# A nanobody against a DUF5678 domain-containing protein

The starting design was a nanobody (VHH) that sat across helices, a strand and loops of a DUF5678 domain-containing protein from Planctomycetota, using all its CDRs and a little framework.

Target sequence: MNMQEFLKNRQQFCPDELAKYAGKFVAWSPDGSRILASDDDEFRLDATIKASGHDPADVLVSFVPYPDEVILGGGGIVE

Starting nanobody: DVQLVESGGGLVQPGGSLRLSCAASESTISGSTMAWYRQGPGEQRELVAVINRYGFTMYADSVKGRFTISRDNAKNMVYLLMSNLRPEDTAVYYCNRFLEGPWGQGTQVTVSS

Co-folded model of the target and the binder:
């Protein structure tokens, strides 16, 4: 697996789709193009990763932060 | 809240070696994918190496074969062993969870004859 290709694909992941996982850990496909699993507890990801046909030992996990934007007068708070 | 403190940087001659350390003040990184980044003078910060909780690693092409990321989960530590250092490795090195900020102070590595 090539780090440059992973990062390129991860950078191209749709921001609106990624935002659906705010506050959760996500497991990335080996090429960085898809989310294989998500959970608020990163230790629970392994079962879902395995169900997707991937070995958890070969998978990178990252946390998706909540949006920094909390604007009551301009944009509201989105749940 | 995890605080991450980088250390082990310094001035080294080309061809030399350094080991960087990343200490977490709490025990929360043992299950996380961790990474080293660097930012050289006038450059953007770049990902250098990553390690998942099982020990799977990936490296930037520029450091492959020269740098080794490792972890000691019992001590809540991550390391970067840098060998055969070159002037272009000169940068501030940062440790963090994979694809996260914010960034700490980092540790300066200067490779100069």
């Amino acid at each position: 697996m090539n780090m440059q290709e992973f990062l390129k694909n991860r950078q191209q992941f749709c921001p609106d789709e990624l935002a659906k996982y705010a506050g959760k850990f996500v497991a990335w496909s080996p090429d960085g193009s898809r989310i294989l699993a998500s959970d608020d507890d990163e230790f629970r990801l392994d079962a879902t990763i395995k169900a997707s046909g991937h070995d958890p030992a070969d998978v990178l996990v990252s946390f998706v932060p909540y949006p920094d934007e909390v604007i009551l007068g301009g944009g509201g708070i989105v749940e | 809240d995890v605080q991450l403190v980088e250390s082990g940087g310094g001035l080294v001659q080309p061809g030399g070696s350094l080991r960087l350390s990343c200490a977490a003040s709490e025990s929360t990184i043992s299950g996380s994918t961790m990474a080293w980044y660097r930012q050289g003078p006038g450059e953007q910060r770049e990902l250098v190496a990553v390690i998942n909780r099982y020990g799977f690693t990936m490296y930037a092409d520029s450091v492959k074969g020269r740098f080794t990321i490792s972890r000691d989960n019992a001590k809540n530590m991550v390391y970067l062993l840098m060998s055969n250092l070159r002037p272009e490795d000169t940068a501030v090195y940062y440790c963090n969870r994979f694809l996260e900020g914010p960034w700490g102070q980092g540790t300066q590595v200067t490779v100069s004859s």

Numbering is sequential along each chain, and residues belong to the binder unless labelled as the target's. The structures were modelled, and each substitution's effect on binding was likewise computed rather than measured.

At the centre, Thr33 hydrogen-bonded to the backbone of target Val61, and Asn52 to that of target Ala57 and Val59. On one side, Ser32, Arg53 and Tyr54 met a largely acidic patch formed by target Glu42, Phe43 and Asp46. On the other, Leu47, Val50, Phe56, Met58 and Phe98 covered a hydrophobic surface including target Met3, Phe6, Leu7 and Leu60. Leu99 rested against target Arg10 and Ser62.

## Step 1: p.Gly31His, p.Glu100Ser

Predicted affinity rose with p.Gly31His and p.Glu100Ser, and both were carried forward. In CDR1, Gly31 had only grazed target Glu42 and Phe43, whereas histidine packed against Phe43. In CDR3, serine gave up glutamate's marginal contact with target Phe63. The new ring contact may have outweighed the packing lost between Arg53 and target Phe43 and between Phe56 and target Asp58, though removing a negative charge could also have helped.

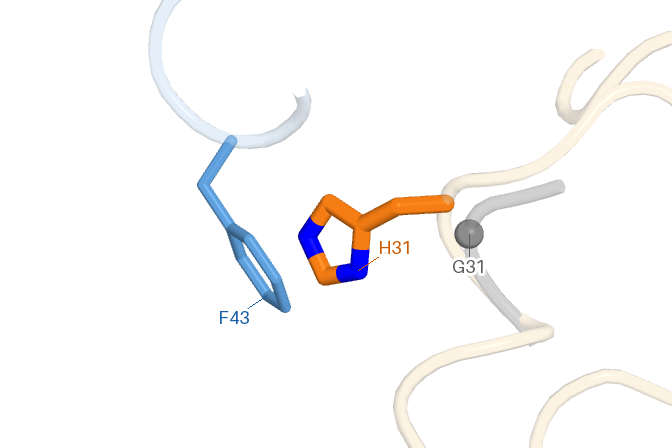
The p.Gly31His site beside target Phe43, with the old residue gray, the new orange and the target blue. Here and below, any dashes link polar atoms that lie close in one sampled model; a bond that most other predictions lack is treated as absent in the text.

## Step 2: p.Thr28Phe, p.Phe56Ile, p.Leu99Gln, p.Ser100Val

These four substitutions came out far behind the best design so far in the prediction and were dropped. Gln99 gained a hydrogen bond to target Ser62, and Val100 reached target Phe63. However, Phe28 lost threonine's contact with target Phe43, and Ile56 no longer covered target Leu60. The gains in CDR3 apparently could not pay for the packing lost elsewhere.

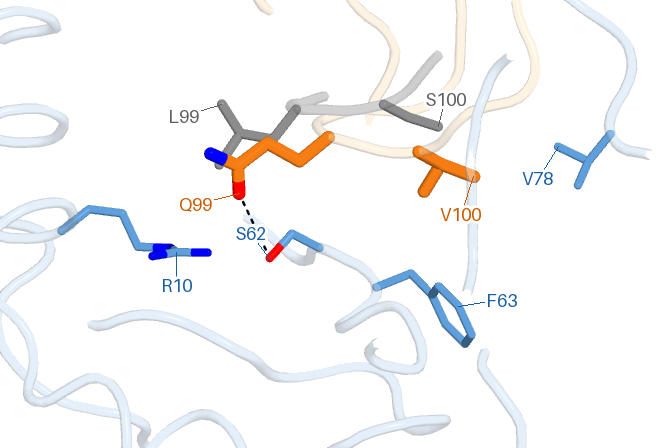
The p.Leu99Gln and p.Ser100Val sites with target Arg10, Ser62 and Phe63.

## Step 3: p.Asn52Phe, p.Tyr54Val

With p.Asn52Phe and p.Tyr54Val in CDR2, predicted affinity fell steeply, and neither was kept. The variant could not be placed reliably, so only the old contacts offer clues. Phenylalanine cannot reproduce asparagine's side-chain hydrogen bonds to the target backbone. Valine lacks both the hydroxyl that Tyr54 offered target Asp46 and the ring it laid against target Pro56 and Ala57.

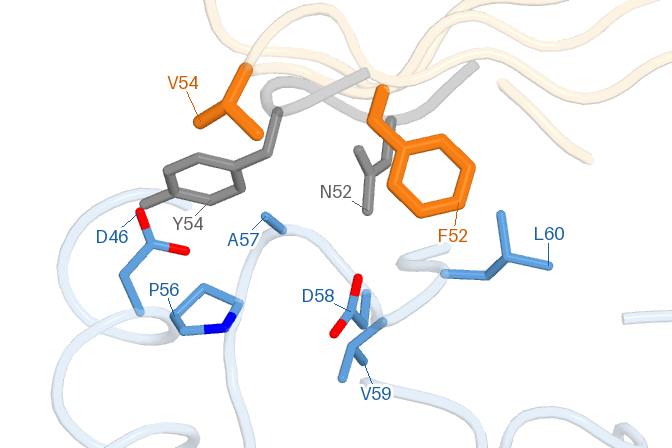
The p.Asn52Phe and p.Tyr54Val sites with target Asp46, Pro56, Ala57 and Val59.

## Step 4: p.Thr33Leu, p.Tyr54Phe

The pair p.Thr33Leu and p.Tyr54Phe ranked far worse and was discarded. Each removed a hydroxyl from a hydrogen-bonding residue: Thr33 had engaged the backbone of target Val61, and Tyr54 target Asp46. Either loss, or leucine's extra bulk, might be responsible, but no trustworthy complex emerged to show which.

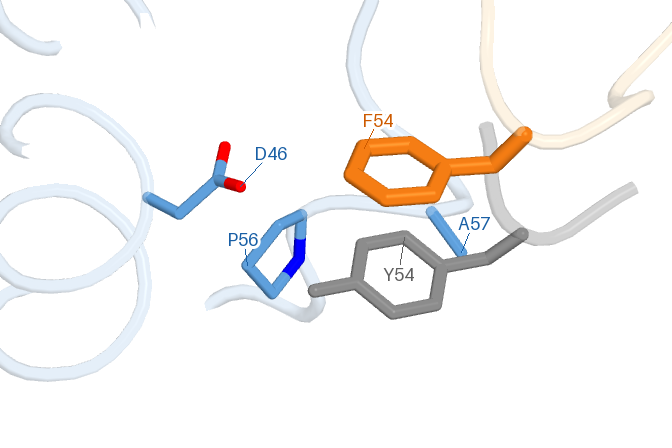
The p.Tyr54Phe site with target Asp46, Pro56 and Ala57.

## Step 5: p.Thr28Ser, p.Phe56Lys

Together, p.Thr28Ser and p.Phe56Lys were expected to hurt, so the step 1 design stood. Lys56 exchanged packing against target Leu60 for a salt bridge to target Asp58, while Ser28 let go of target Phe43. Packing also disappeared between Tyr54 and target Asp46, and between Asp61 and target Gln4. In this background, the new charge pair seemingly fell short of those losses.

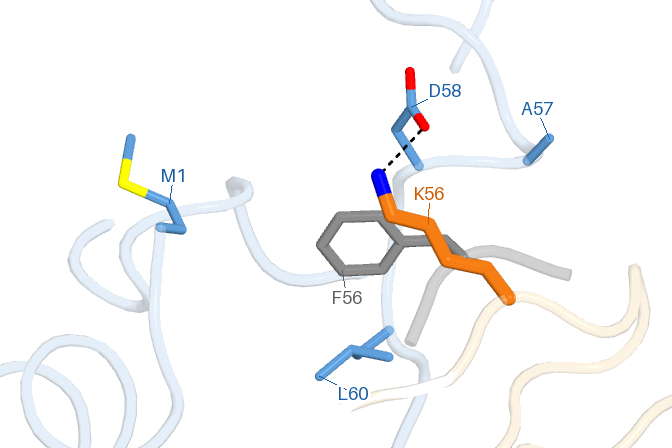
The p.Phe56Lys site with target Met1, Ala57, Asp58 and Leu60.

## Step 6: p.His31Phe, p.Val50Tyr, p.Tyr59Trp, p.Ser100Tyr

This set of aromatic substitutions sent predicted affinity sharply down and was rejected. Its position on the target was uncertain. Previously His31 had met target Phe43 and Val50 target Leu60, while Tyr59 and Ser100 made little or no contact. Tyrosine in place of the compact Val50 could have crowded the interface, although that substitution was not isolated.

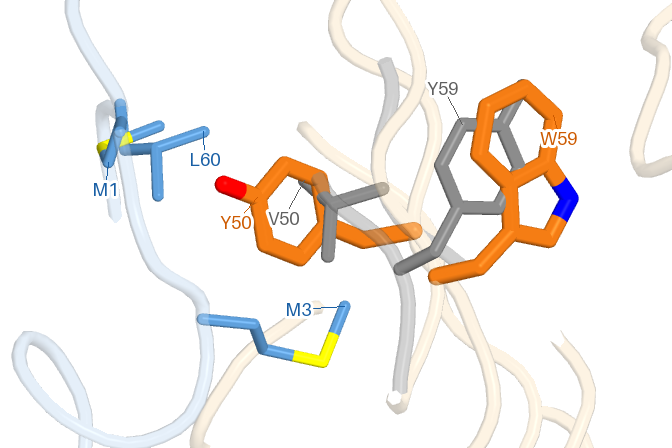
The p.Val50Tyr and p.Tyr59Trp sites with target Met1, Met3 and Leu60.

## Step 7: p.Thr28Ser, p.Ser30Arg, p.Arg53Ala, p.Phe56Lys

This combination came out ahead in the prediction and became the best design so far. Lys56 again paired with target Asp58 and now also lay against target Met1. Ser28, Arg30 and Ala53 made no persistent target contact. The salt bridge from Arg53 to target Asp46 was gone, as was Val50's packing against target Leu60.

The comparison with step 5 is instructive: adding p.Ser30Arg and p.Arg53Ala turned a predicted loss into a gain. One or both therefore mattered, though the contacts do not explain how.

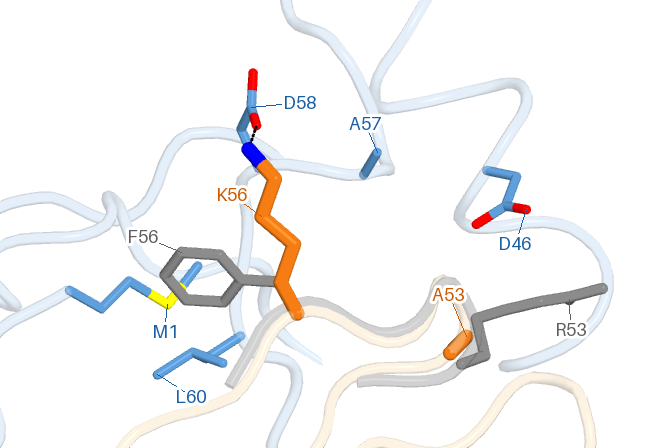
The p.Phe56Lys and p.Arg53Ala sites with target Met1, Asp46 and Asp58.

## Step 8: p.Tyr59Phe, p.Phe98Leu, p.Leu99Met, p.Ser100Thr

These four conservative substitutions ranked worse and were not retained. Leu98 still reached target Phe6 but lost target Leu60, and Met99 kept target Arg10 but lost target Ser62. Positions 59 and 100 remained peripheral. Thinner packing by CDR3 is the likeliest explanation, suggesting that shape mattered here as well as hydrophobicity.

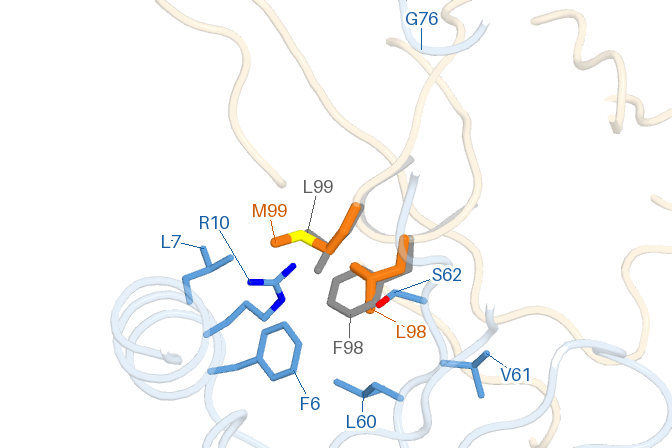
The p.Leu99Met and p.Phe98Leu sites with target Phe6, Arg10, Leu60 and Ser62.

## Step 9: p.Thr33Gly, p.Tyr54Gly, p.Tyr59Asn, p.Leu99Gly

Predicted affinity fell heavily with this set, leaving the step 7 design in place. The glycines stripped away side chains that had met the target's strand (Thr33), its Asp46 and Pro56 (Tyr54), and its Arg10 and Ser62 (Leu99). Tyr59 had merely brushed target Met3. No dependable arrangement was found, plausibly reflecting both lost contacts and floppier loops.

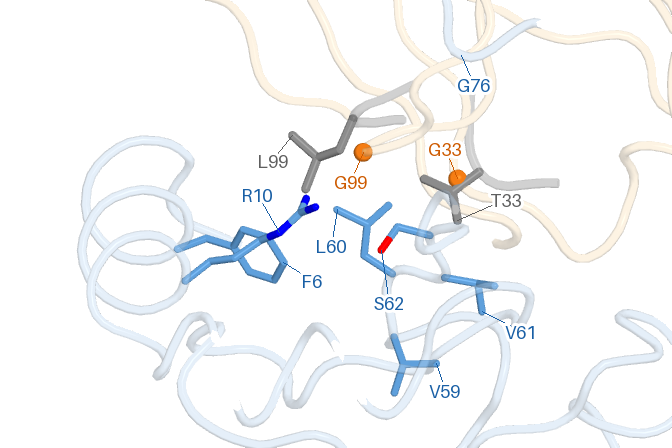
The p.Leu99Gly and p.Thr33Gly sites with target Arg10, Leu60, Val61 and Ser62.

## Step 10: p.Ser32Met, p.Ser100Ala

The prediction was essentially unchanged by p.Ser32Met and p.Ser100Ala, which were not adopted. Met32 only skimmed target Glu42, to which serine had hydrogen-bonded. Ala100 lost a faint contact with target Gly75, and Leu99 came away from target Arg10. Those interactions appeared dispensable here, unless something unseen compensated.

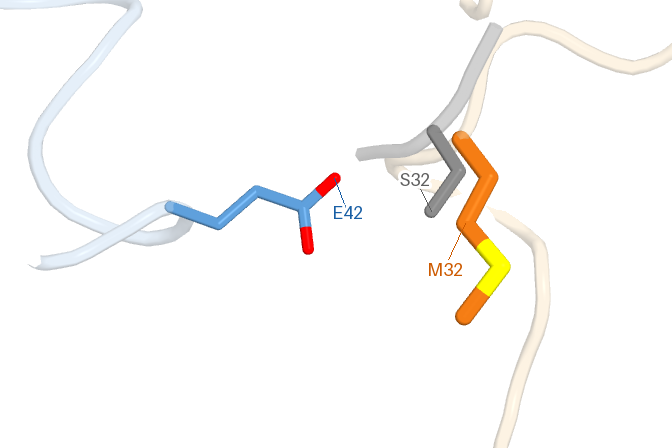
The p.Ser32Met site beside target Glu42.

## Step 11: p.His31Tyr, p.Thr33Met, p.Lys56Met, p.Phe98Trp

The variant with these four substitutions finished far behind in the prediction and was set aside. Its contacts could not be read with confidence. Met56 removed the charge that had paired with target Asp58, while Met33 and Trp98 put larger groups where their predecessors had fitted against target Leu60. Any of these could have hurt, and the effect of Tyr31, replacing the histidine on target Phe43, could not be separated.

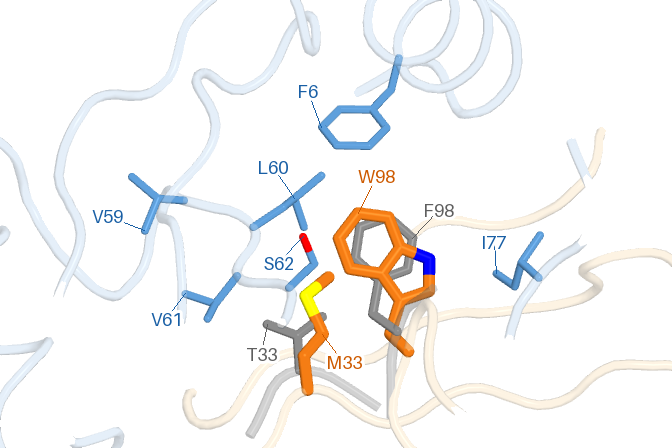
The p.Phe98Trp and p.Thr33Met sites with target Phe6, Leu60 and Val61.

## Step 12: p.Phe98Val, p.Leu99Val

Combining p.Phe98Val and p.Leu99Val was expected to hurt badly, and neither went forward. The model settled on no convincing placement. Short, β-branched valines probably could not span target Phe6 and Leu60 as Phe98 had, or reach target Arg10 and Ser62 as Leu99 had, consistent with the milder loss in step 8.

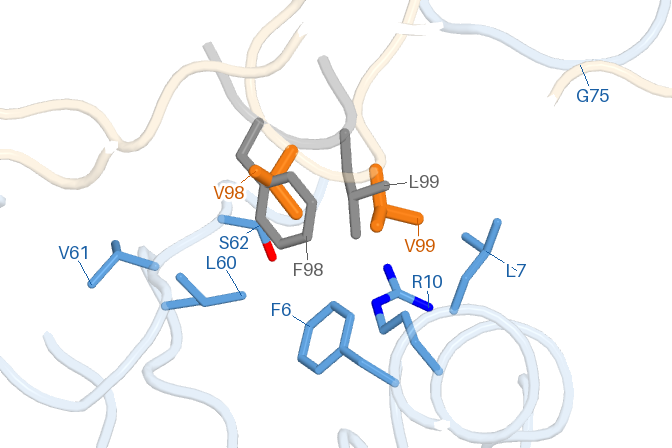
The p.Leu99Val and p.Phe98Val sites with target Phe6, Arg10, Leu60 and Ser62.

## Step 13: p.His31Tyr, p.Met34Leu

With p.His31Tyr and p.Met34Leu, the nanobody ranked better and became the best design so far. Tyr31 kept the contact with target Phe43 and extended to target Asp46. New packing also appeared between Ser28 and target Phe43, Lys56 and target Ala57, and Arg97 and target Phe25.

The larger ring is the natural explanation, but Leu34, which like methionine stayed off the target, may have adjusted CDR1 from within. The result also suggests that Tyr31 was not the trouble in step 11.

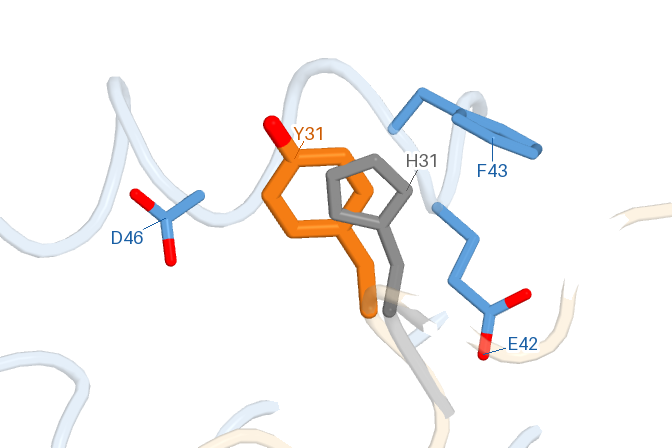
The p.His31Tyr site with target Glu42, Phe43 and Asp46.

## Step 14: p.Thr33Leu, p.Leu99Ile

A large fall in predicted affinity followed p.Thr33Leu and p.Leu99Ile, and both were discarded. The modelled complex was unreliable, as it had been whenever Thr33 was replaced. That pattern points to threonine's small size and its hydrogen bond to the backbone of target Val61. Still, it was never changed alone, and isoleucine's different branching may have disturbed the fit against target Arg10 and Ser62.

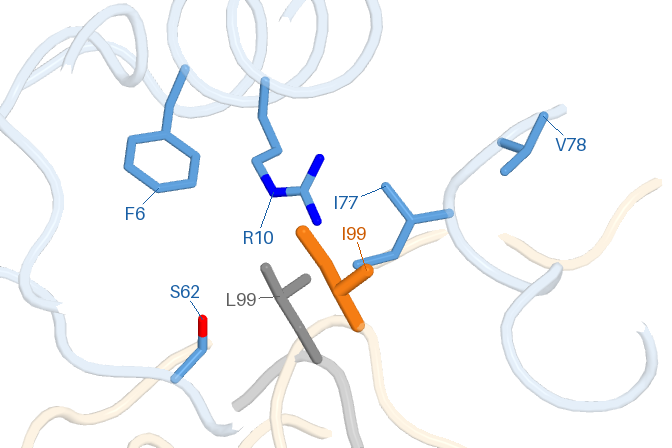
The p.Leu99Ile site with target Phe6, Arg10 and Ser62.

## Step 15: p.Tyr31Ser, p.Arg97Gln

The design carrying p.Tyr31Ser and p.Arg97Gln came out behind in the prediction and was not kept. Ser31 touched target Glu42 and Phe43 but no longer target Asp46. Arg97 had lain against target Phe25 and formed a salt bridge with target Glu42, whereas glutamine scarcely reached either. A new contact between Arg30 and target Phe43 apparently did not make up the difference.

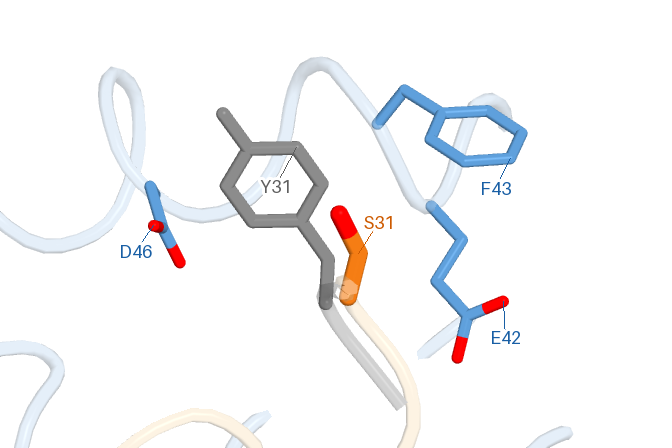
The p.Tyr31Ser site with target Glu42, Phe43 and Asp46.

## Step 16: p.Ser32Gly, p.Phe98Trp

Together, p.Ser32Gly and p.Phe98Trp ranked far worse, so the step 13 design remained. No clear binding geometry emerged. Since step 10 had tolerated losing Ser32's hydrogen bond to target Glu42, suspicion falls on tryptophan crowding target Phe6 and Leu60, although glycine could also have loosened CDR1.

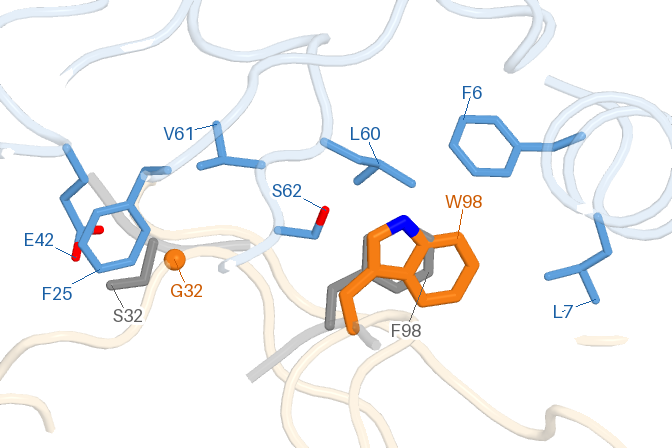
The p.Phe98Trp and p.Ser32Gly sites with target Phe6, Glu42 and Leu60.

## Step 17: p.Tyr59His, p.Phe98Tyr

Predicted affinity dropped sharply with p.Tyr59His and p.Phe98Tyr, and the pair was rejected. Position 59 still only grazed target Met3. Tyr98 kept target Phe6 and Leu60 and added target Ser62, but the nanobody shifted. Val50 regained target Leu60, while Ser28 lost target Phe43 and Lys56 lost target Ala57. Accommodating a hydroxyl at this hydrophobic site may have displaced the rest of the interface.

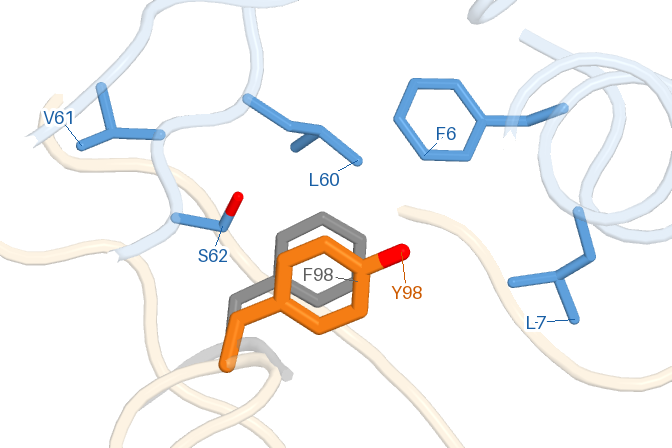
The p.Phe98Tyr site with target Phe6, Leu60 and Ser62.

## The final design and what the target wants

The best design overall came from step 13. It ranked far better than the start and had a confidently predicted interface. Relative to the starting sequence, it carried p.Thr28Ser, p.Ser30Arg, p.Gly31Tyr, p.Met34Leu, p.Arg53Ala and p.Phe56Lys.

Final nanobody: DVQLVESGGGLVQPGGSLRLSCAASESSIRYSTLAWYRQGPGEQRELVAVINAYGKTMYADSVKGRFTISRDNAKNMVYLLMSNLRPEDTAVYYCNRFLSGPWGQGTQVTVSS

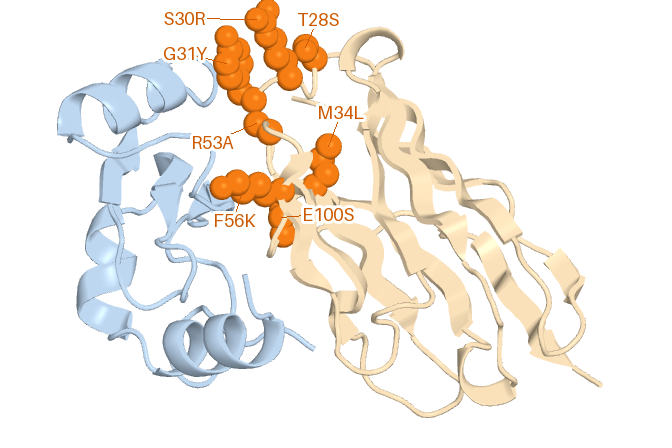
The final complex, with the target pale blue, the binder pale orange and side chains that differ from the start as orange spheres.

The predictions favored compact polar residues, Thr33 and Asn52, against the target's backbone, with Tyr54 supplying a ring and a hydrogen bond to target Asp46. On the hydrophobic side, they favored phenylalanine at 98 across target Phe6 and Leu60, with leucine at 99. Leu47 and Met58 covered the target's N-terminal region but were never varied.

Around that core, the preferred design had an aromatic residue at 31 against target Phe43, Arg97 opposite target Glu42, and Lys56 opposite target Asp58, the last favored only alongside Arg30 and Ala53. The hydrogen bond from Ser32 and the salt bridge from Arg53 appeared expendable.

Because substitutions always came in groups, these preferences remain inferences. The predictions argue against replacing Thr33, removing the hydrogen-bonding groups at 52 and 54, or making position 98 smaller, larger or more polar. They favor preserving that core and adding packing and complementary charge at its rim.